# Reshaping a minibinder against a DUF3574 domain-containing protein

The starting design was a 64-residue minibinder whose second strand paired with a strand of its target, a DUF3574 domain-containing protein from Niabella. All structures and outcomes described here came from computation, not measurement.

Target sequence: MAVPKQIAAVMMAVALLAGCATTQRTDLYFGRNIPGGGQVTEQQWKAFSDSILTPAFSGGYTETDAQGKWLDPGIGKTITEDTKVVTVIGKRSAKRNKQLNRVTEAYINRFNQQAVLRVDGKVRQWFIMKKAIN

Starting design: SEEAYRAVLARMERAMREGPGDALRVEFELENGERIVFTFSRRANEEQLKRLAERLARAIEKYA

Predicted starting complex, target first:
């Protein structure tokens, strides 16, 4: 039996709105250069992640080692900075936003950083699991 | 570009004037639905603020 075009369009629109409104991917870019010299070490990073990130995002997050690169037009050279990229996926909420703000502020204060970049995007998330057997 | 840079710098300067605390934030919503939130230190001097604004403007253009 064919589904009327009007019903299909409504169901598709509702699904899109629900998906866009509820799940957010956030990438946090923690540069590891310290003004004045040196870097945030792996030991310092572990301490920060264990004490600040894990409690804030106890449902889980992913760390990726990366390098930020850009051309500094003042000196005509490519700048490279080791970077920890933290990815958090979860439902959009005021509580989640407060935690994201808090951890970025904590990083700036702890390591005398100038700035932290945050990028939020909308995602659809599916957990593919075998149905539990009663 | 120069337009993105000036828009970013103006927002950062406003945050410096009106924002509370030592860590300030500016936010930009992109056409593709992504949002950029840039947290930066109130301690940034004029040269540092301009360099940060240049870097952020380039990031915004990459995601635009």
């Amino acid at each position: 039996m064919a589904v009327p075009k009007q019903i299909a369009a409504v169901m598709m629109a509702v699904a899109l709105l629900a998906g866009c409104a509820t799940t957010q991917r956030t990438d946090l870019y923690f540069g590891r250069n310290i003004p004045g010299g040196g870097q945030v070490t792996e030991q310092q990073w572990k301490a920060f992640s264990d004490s600040i990130l894990t409690p804030a995002f106890s449902g889980g997050y992913t760390e990726t080692d990366a390098q930020g690169k850009w051309l500094d037009p003042g000196i005509g050279k490519t700048i490279t900075e080791d970077t920890k990229v933290v990815t958090v996926i979860g439902k959009r909420s005021a509580k989640r936003n407060k935690q994201l703000n808090r951890v970025t502020e904590a990083y700036i204060n702890r390591f005398n950083q100038q700035a932290v970049l945050r990028v939020d995007g909308k995602v659809r998330q599916w957990f593919i699991m075998k149905k539990a057997i009663n | 570009s120069e337009e993105a840079y000036r828009a970013v710098l103006a927002r950062m300067e406003r945050a410096m004037r009106e924002g509370p605390g030592d860590a300030l934030r500016v936010e930009f919503e992109l056409e593709n639905g992504e949002r950029i939130v840039f947290t930066f230190s109130r301690r940034a001097n004029e040269e540092q603020l301009k360099r940060l604004a240049e870097r952020l403007a380039r990031a915004i253009e990459k995601y635009a």

Binder residues Arg35, Val37, Thr39 and Ser41 made backbone hydrogen bonds with target Asp120, Arg118, Val116 and Gln114, respectively. On one side of this pairing, the binder's first strand met a target helix at Asn101 and Glu105. On the other, its second helix rested against target Trp70, Gln114 and Ala115. Each variant was built on the best design so far, the incumbent, and compared with it.

## 1. A23Y+T39I

Binder Ala23, in the first strand, lay against target Glu105, and binder Thr39 against target Ile108. The variant underperformed the starting design in silico. Tyr23 additionally reached target Ile108, while Ile39 kept the threonine's contacts. Two enlarged side chains may have crowded the same stretch of helix.

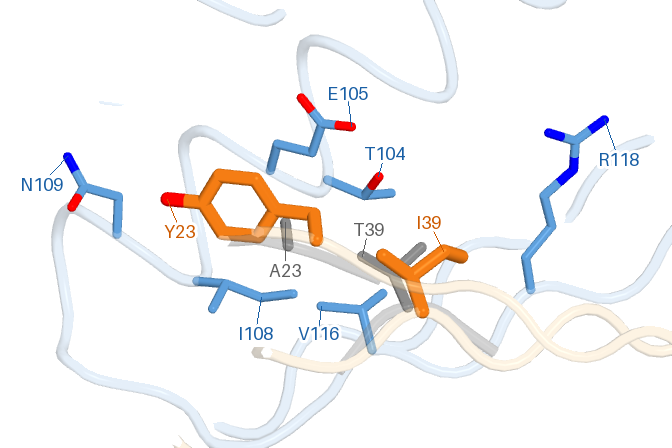
T39I and A23Y near target Glu105 and Ile108, with old side chains gray, new ones orange and target residues blue. Only one of the repeated predictions is pictured each time, with dashes for its possible hydrogen bonds; the text follows the consensus of the predictions, so the two can differ.

## 2. V37E+R55M

The binder's Val37 had rested on target Arg118, and its helical Arg55 on target Trp70. This pair underperformed badly in silico. No reliable binding arrangement emerged, so contacts could not explain the result, though a glutamate might have been repelled by target Asp120.

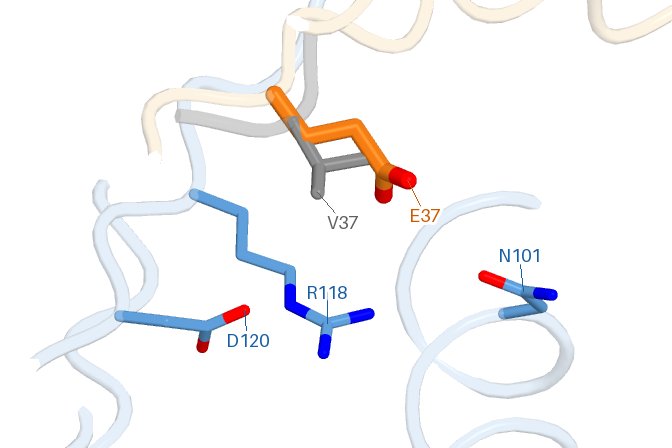
V37E beside target Asn101, Arg118 and Asp120.

## 3. S41H+Y63H

Binder Ser41 paired with target Gln114, while Tyr63, in the binder's second helix, grazed target Tyr29. In silico, the variant outperformed the starting design and became the incumbent. His41 kept the backbone bond and reached target Ile108, whereas His63 had no stable partner. Binder Arg43 gained hydrogen bonds to target Asn112 and Gln113. Firmer anchoring at this end of the strand probably helped.

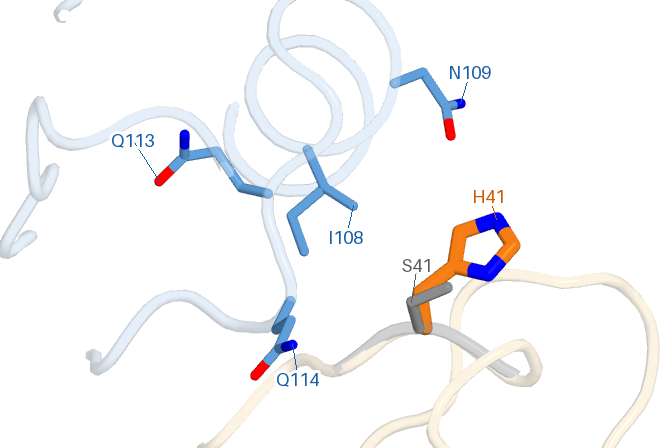
S41H with target Ile108, Gln113 and Gln114.

## 4. F38W+R43G

Binder Phe38 covered target Ala115 and Leu117, and the binder's loop residue Arg43 bonded to target Asn112 and Gln113. The result underperformed by a wide margin in silico, and the complex could not be modelled with confidence. Tryptophan may have been too bulky, while glycine removed a hydrogen-bonding side chain and perhaps loosened the loop.

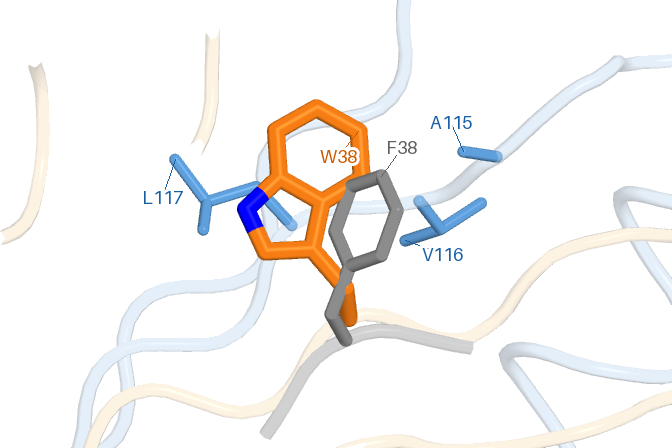
F38W facing target Ala115, Val116 and Leu117.

## 5. A23V+I36V+T39S

Binder Ala23 and Thr39 touched target Glu105 and Ile108, respectively, while binder Ile36 skimmed target Leu117 and Arg118. Together the mutations outperformed the incumbent in silico and were carried forward. Val23 reached target Ile108 as Ser39 released it, keeping only its backbone pairing; Val36 stayed peripheral. Modest growth beside a shrinking neighbour may have fitted the helix better than enlarging both.

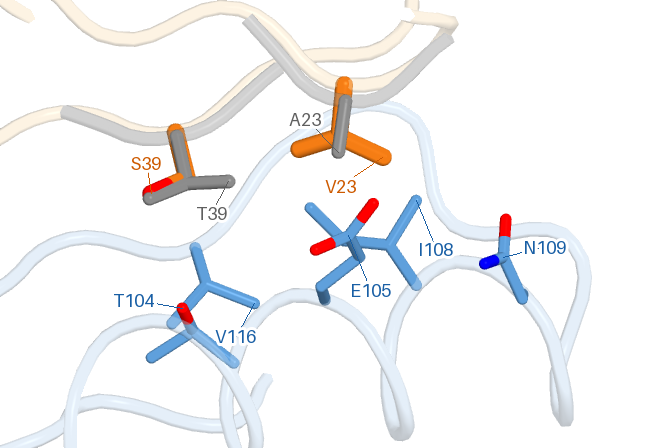
T39S and A23V near target Glu105, Ile108 and Val116.

## 6. F40W+R55Y

Binder Phe40 sat on target Ala115. Binder Arg55 leaned on target Trp70 and, in this incumbent, formed a salt bridge with target Glu81. The variant roughly tied in silico and was not adopted. Trp40 retained the Ala115 contact, Tyr55 met target Trp70 and Leu117, and binder Ala59 and His63 settled onto target Leu117 and Val119. Extra packing may have offset the lost salt bridge.

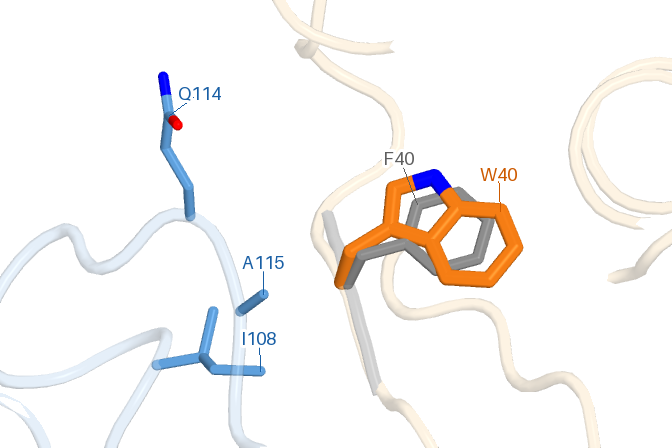
F40W beside target Gln114 and Ala115.

## 7. V37D+R58M

Binder Val37 lay against target Arg118, and Arg58, in the binder's second helix, bonded to the backbone of target Leu71. In silico, these mutations underperformed severely. Asp37 kept the valine's contacts, but Met58 had no lasting partner, and binder Arg35 lost its salt bridge to target Asp120. An acid at position 37 may have diverted Arg35 or repelled Asp120.

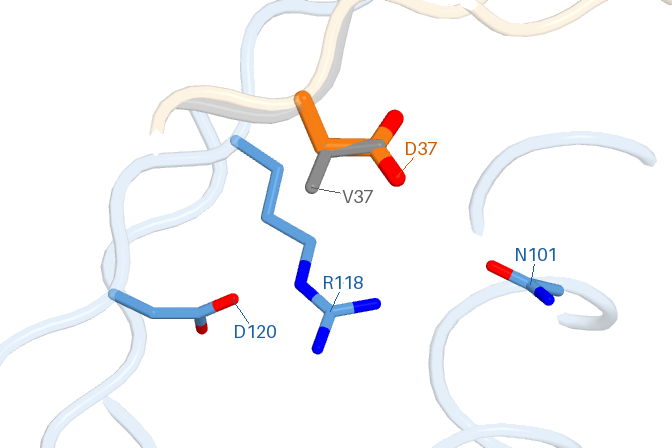
V37D alongside target Arg118 and Asp120.

## 8. F38L+L52Q+H63M

Binder Phe38 contacted target Ala115 and Leu117; along the binder's second helix, Leu52 met target Gln114 and His63 brushed target Val119. The combination underperformed in silico. Leu38 and Met63 kept their predecessors' partners, and Gln52 shifted to Ala115. Binder Ala44 and Gln48 gained contact with Gln114, but binder Arg43 lost its bonds to the target backbone and Arg55 left target Trp70. Partly burying a polar glutamine may have unsettled the interface.

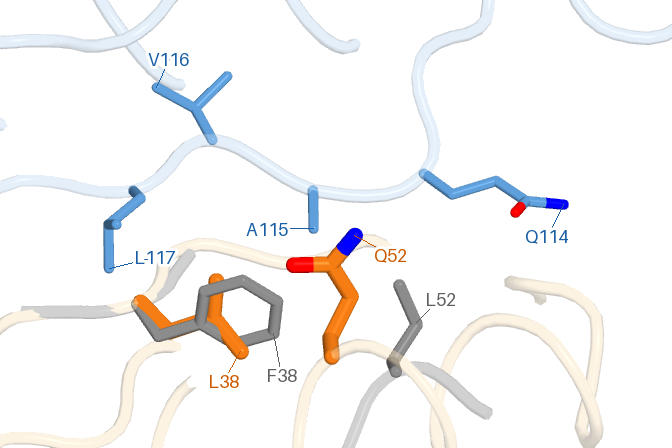
F38L and L52Q with target Gln114, Ala115 and Leu117.

## 9. F38L+A44V

Binder Phe38, over target Ala115 and Leu117, was changed again, now with Ala44, a binder loop residue lacking any consistent contact. This version outperformed the incumbent in silico and replaced it. Leu38 held both partners, binder Val44 and Gln48 met target Gln114, and binder Leu52 moved onto Ala115. The new loop packing plausibly helped, and variant 8's setback probably involved L52Q or H63M.

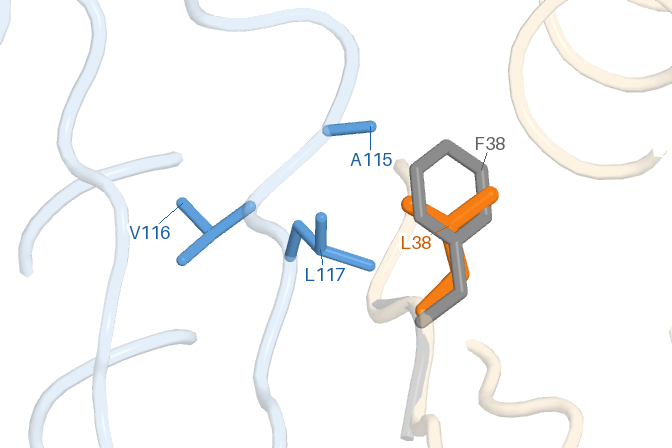
F38L opposite target Ala115 and Leu117.

## 10. R43Y+R55I

Binder Arg43 had bonded to the backbone of target Asn112 and Gln113, and binder Arg55 had rested on target Trp70. Replacing both gave a variant that greatly underperformed in silico. Neither new residue engaged the target steadily, although binder Ser39 gained a hydrogen bond to target Thr104. Arginine's reach and hydrogen-bond donors were probably missed.

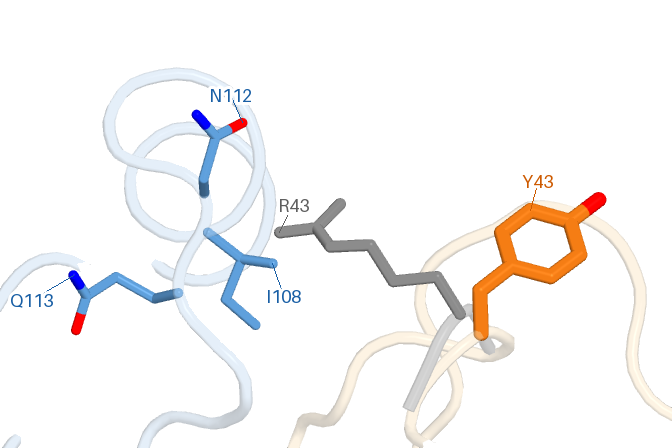
R43Y near target Asn112 and Gln113.

## 11. R35F+S39F

Binder Arg35 formed a salt bridge with target Asp120, despite lying near the positive target Arg118. Binder Ser39 offered only its backbone bond to target Val116. The two phenylalanines underperformed in silico. Phe39 reached target Asn101, Thr104 and Arg118, but the salt bridge vanished and binder Arg25 lost its bond to the Asn101 backbone. Added bulk apparently did not repay these polar losses.

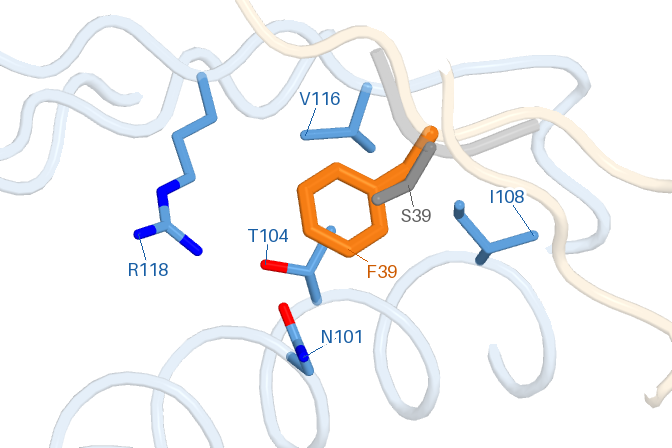
S39F among target Asn101, Thr104 and Arg118.

## 12. R25N+R35L+V37Y

The binder's first-strand Arg25 hydrogen-bonded to target Asn101 and paired its charge with target Glu105. Binder Arg35 and Val37 engaged target Asp120 and Arg118, respectively. In silico, the trio underperformed. Asn25 only grazed Asn101, Leu35 kept just its backbone bond, and Tyr37 spread onto Asp120. Losing both salt bridges probably outweighed that extra packing.

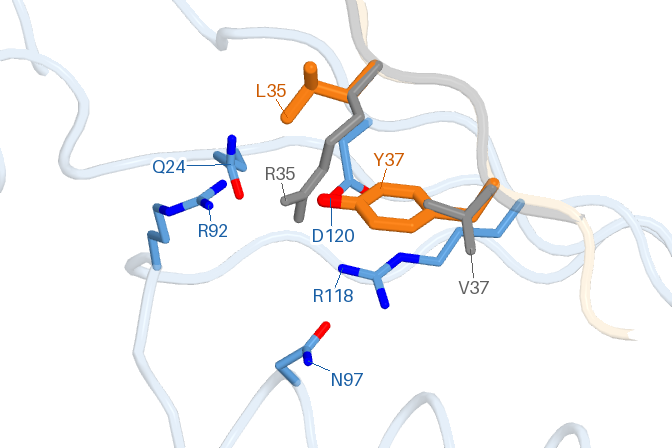
V37Y and R35L with target Arg92, Arg118 and Asp120.

## 13. E34I+V37I

Binder Glu34, on the second strand, lightly touched target Val119, Asp120 and Gly121, while binder Val37 rested on target Arg118. The variant outperformed in silico, becoming the incumbent. Ile34 remained marginal and Ile37 kept the valine's partner, so contacts offered little explanation. Removing a negative charge near Asp120, or covering more of Arg118's nonpolar stem, may have helped.

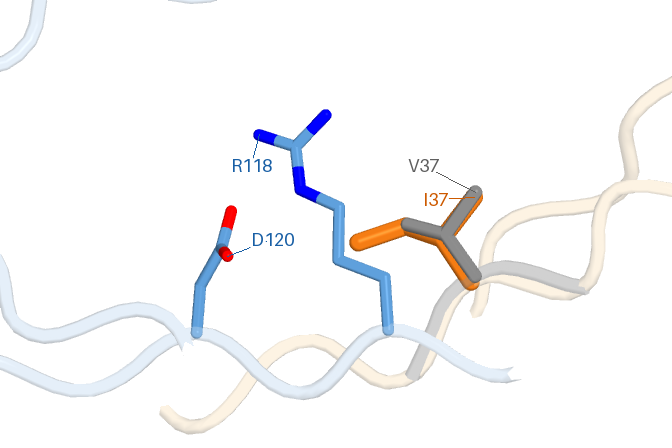
V37I next to target Arg118 and Asp120.

## 14. R25S+R58M

Binder Arg25 held target Asn101 and Glu105, whereas binder Arg58 now merely brushed target Trp70. With both replaced, the design underperformed in silico. Ser25 had no stable contact, and Met58 skimmed target Leu71. Serine was presumably too short to reach the helix and lacked a charge to complement Glu105.

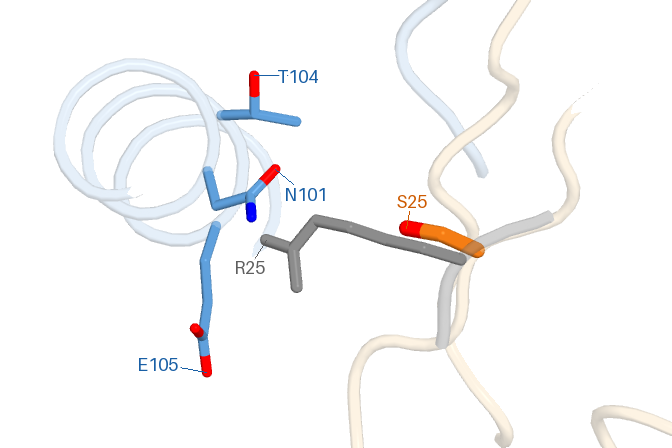
R25S facing target Asn101, Thr104 and Glu105.

## 15. S39I+A59D

Binder Ser39 paired with target Val116, and Ala59, in the binder's second helix, just reached target Leu117. These mutations underperformed the incumbent in silico. Ile39 met target Thr104 and Ile108, but binder Val23 lost Ile108 and binder Arg25 lost its salt bridge. Isoleucine may have displaced its neighbours, while Asp59, still peripheral, put a charge beside the nonpolar Leu117.

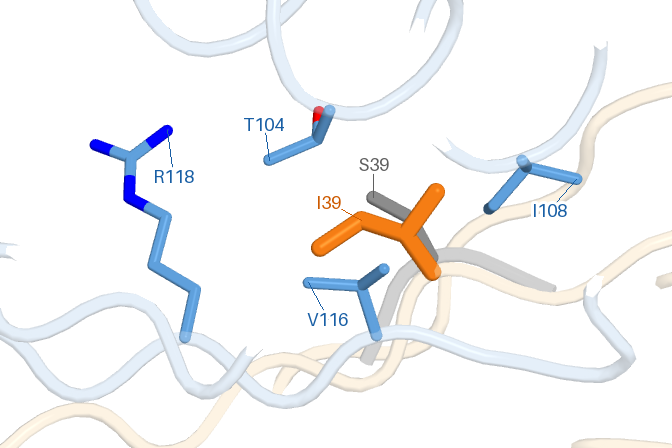
S39I beside target Thr104, Ile108 and Val116.

## 16. F40N+R55M

Binder Phe40 covered target Ala115, and binder Arg55 lay on target Trp70. The variant underperformed heavily in silico. Asn40 still touched Ala115, but Met55 made no dependable contact, and binder Arg25 lost its bond to the backbone of target Asn101. A small polar residue on a hydrophobic patch and the release of Trp70 could both have contributed.

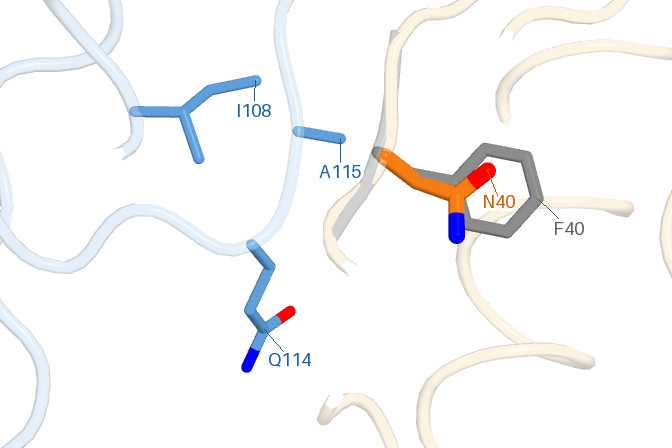
F40N near target Gln114 and Ala115.

## The final design and what the target wants

Variant 13 was the overall best, and it far outperformed the starting design in silico. It carried A23V+E34I+I36V+V37I+F38L+T39S+S41H+A44V+Y63H.

Final design: SEEAYRAVLARMERAMREGPGDVLRVEFELENGIRVILSFHRRVNEEQLKRLAERLARAIEKHA

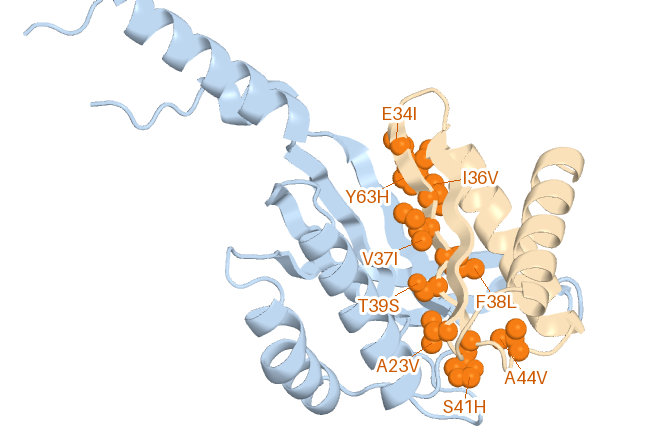
The final complex, with the target pale blue, the binder pale orange and side chains that differ from the start as orange spheres.

No mutation was tested alone, so preferences at individual positions remain inferences. The predictions favored a binder strand paired through positions 35, 37, 39 and 41 with the target backbone from Gln114 to Asp120. Along that strand, they favored arginine at 35 for target Asp120, a branched hydrophobic residue at 37 for target Arg118, and a small serine at 39, leaving target Ile108 to binder Val23 and His41. Nonpolar Leu38 and Phe40 suited the target's Ala115 and Leu117 patch.

Around the strand, the favored binder had Val44 against target Gln114 and long-reaching arginines: Arg25 for target Asn101 and Glu105, Arg43 for target Asn112 and Gln113, and Arg55 for target Trp70, where tyrosine also appeared tolerable. The predictions disfavored variants with an acid at 37, bulk at 39, tryptophan at 38, a polar amide at 40 or 52, methionine or isoleucine at 55, or the loss of arginine at 25, 35 or 43.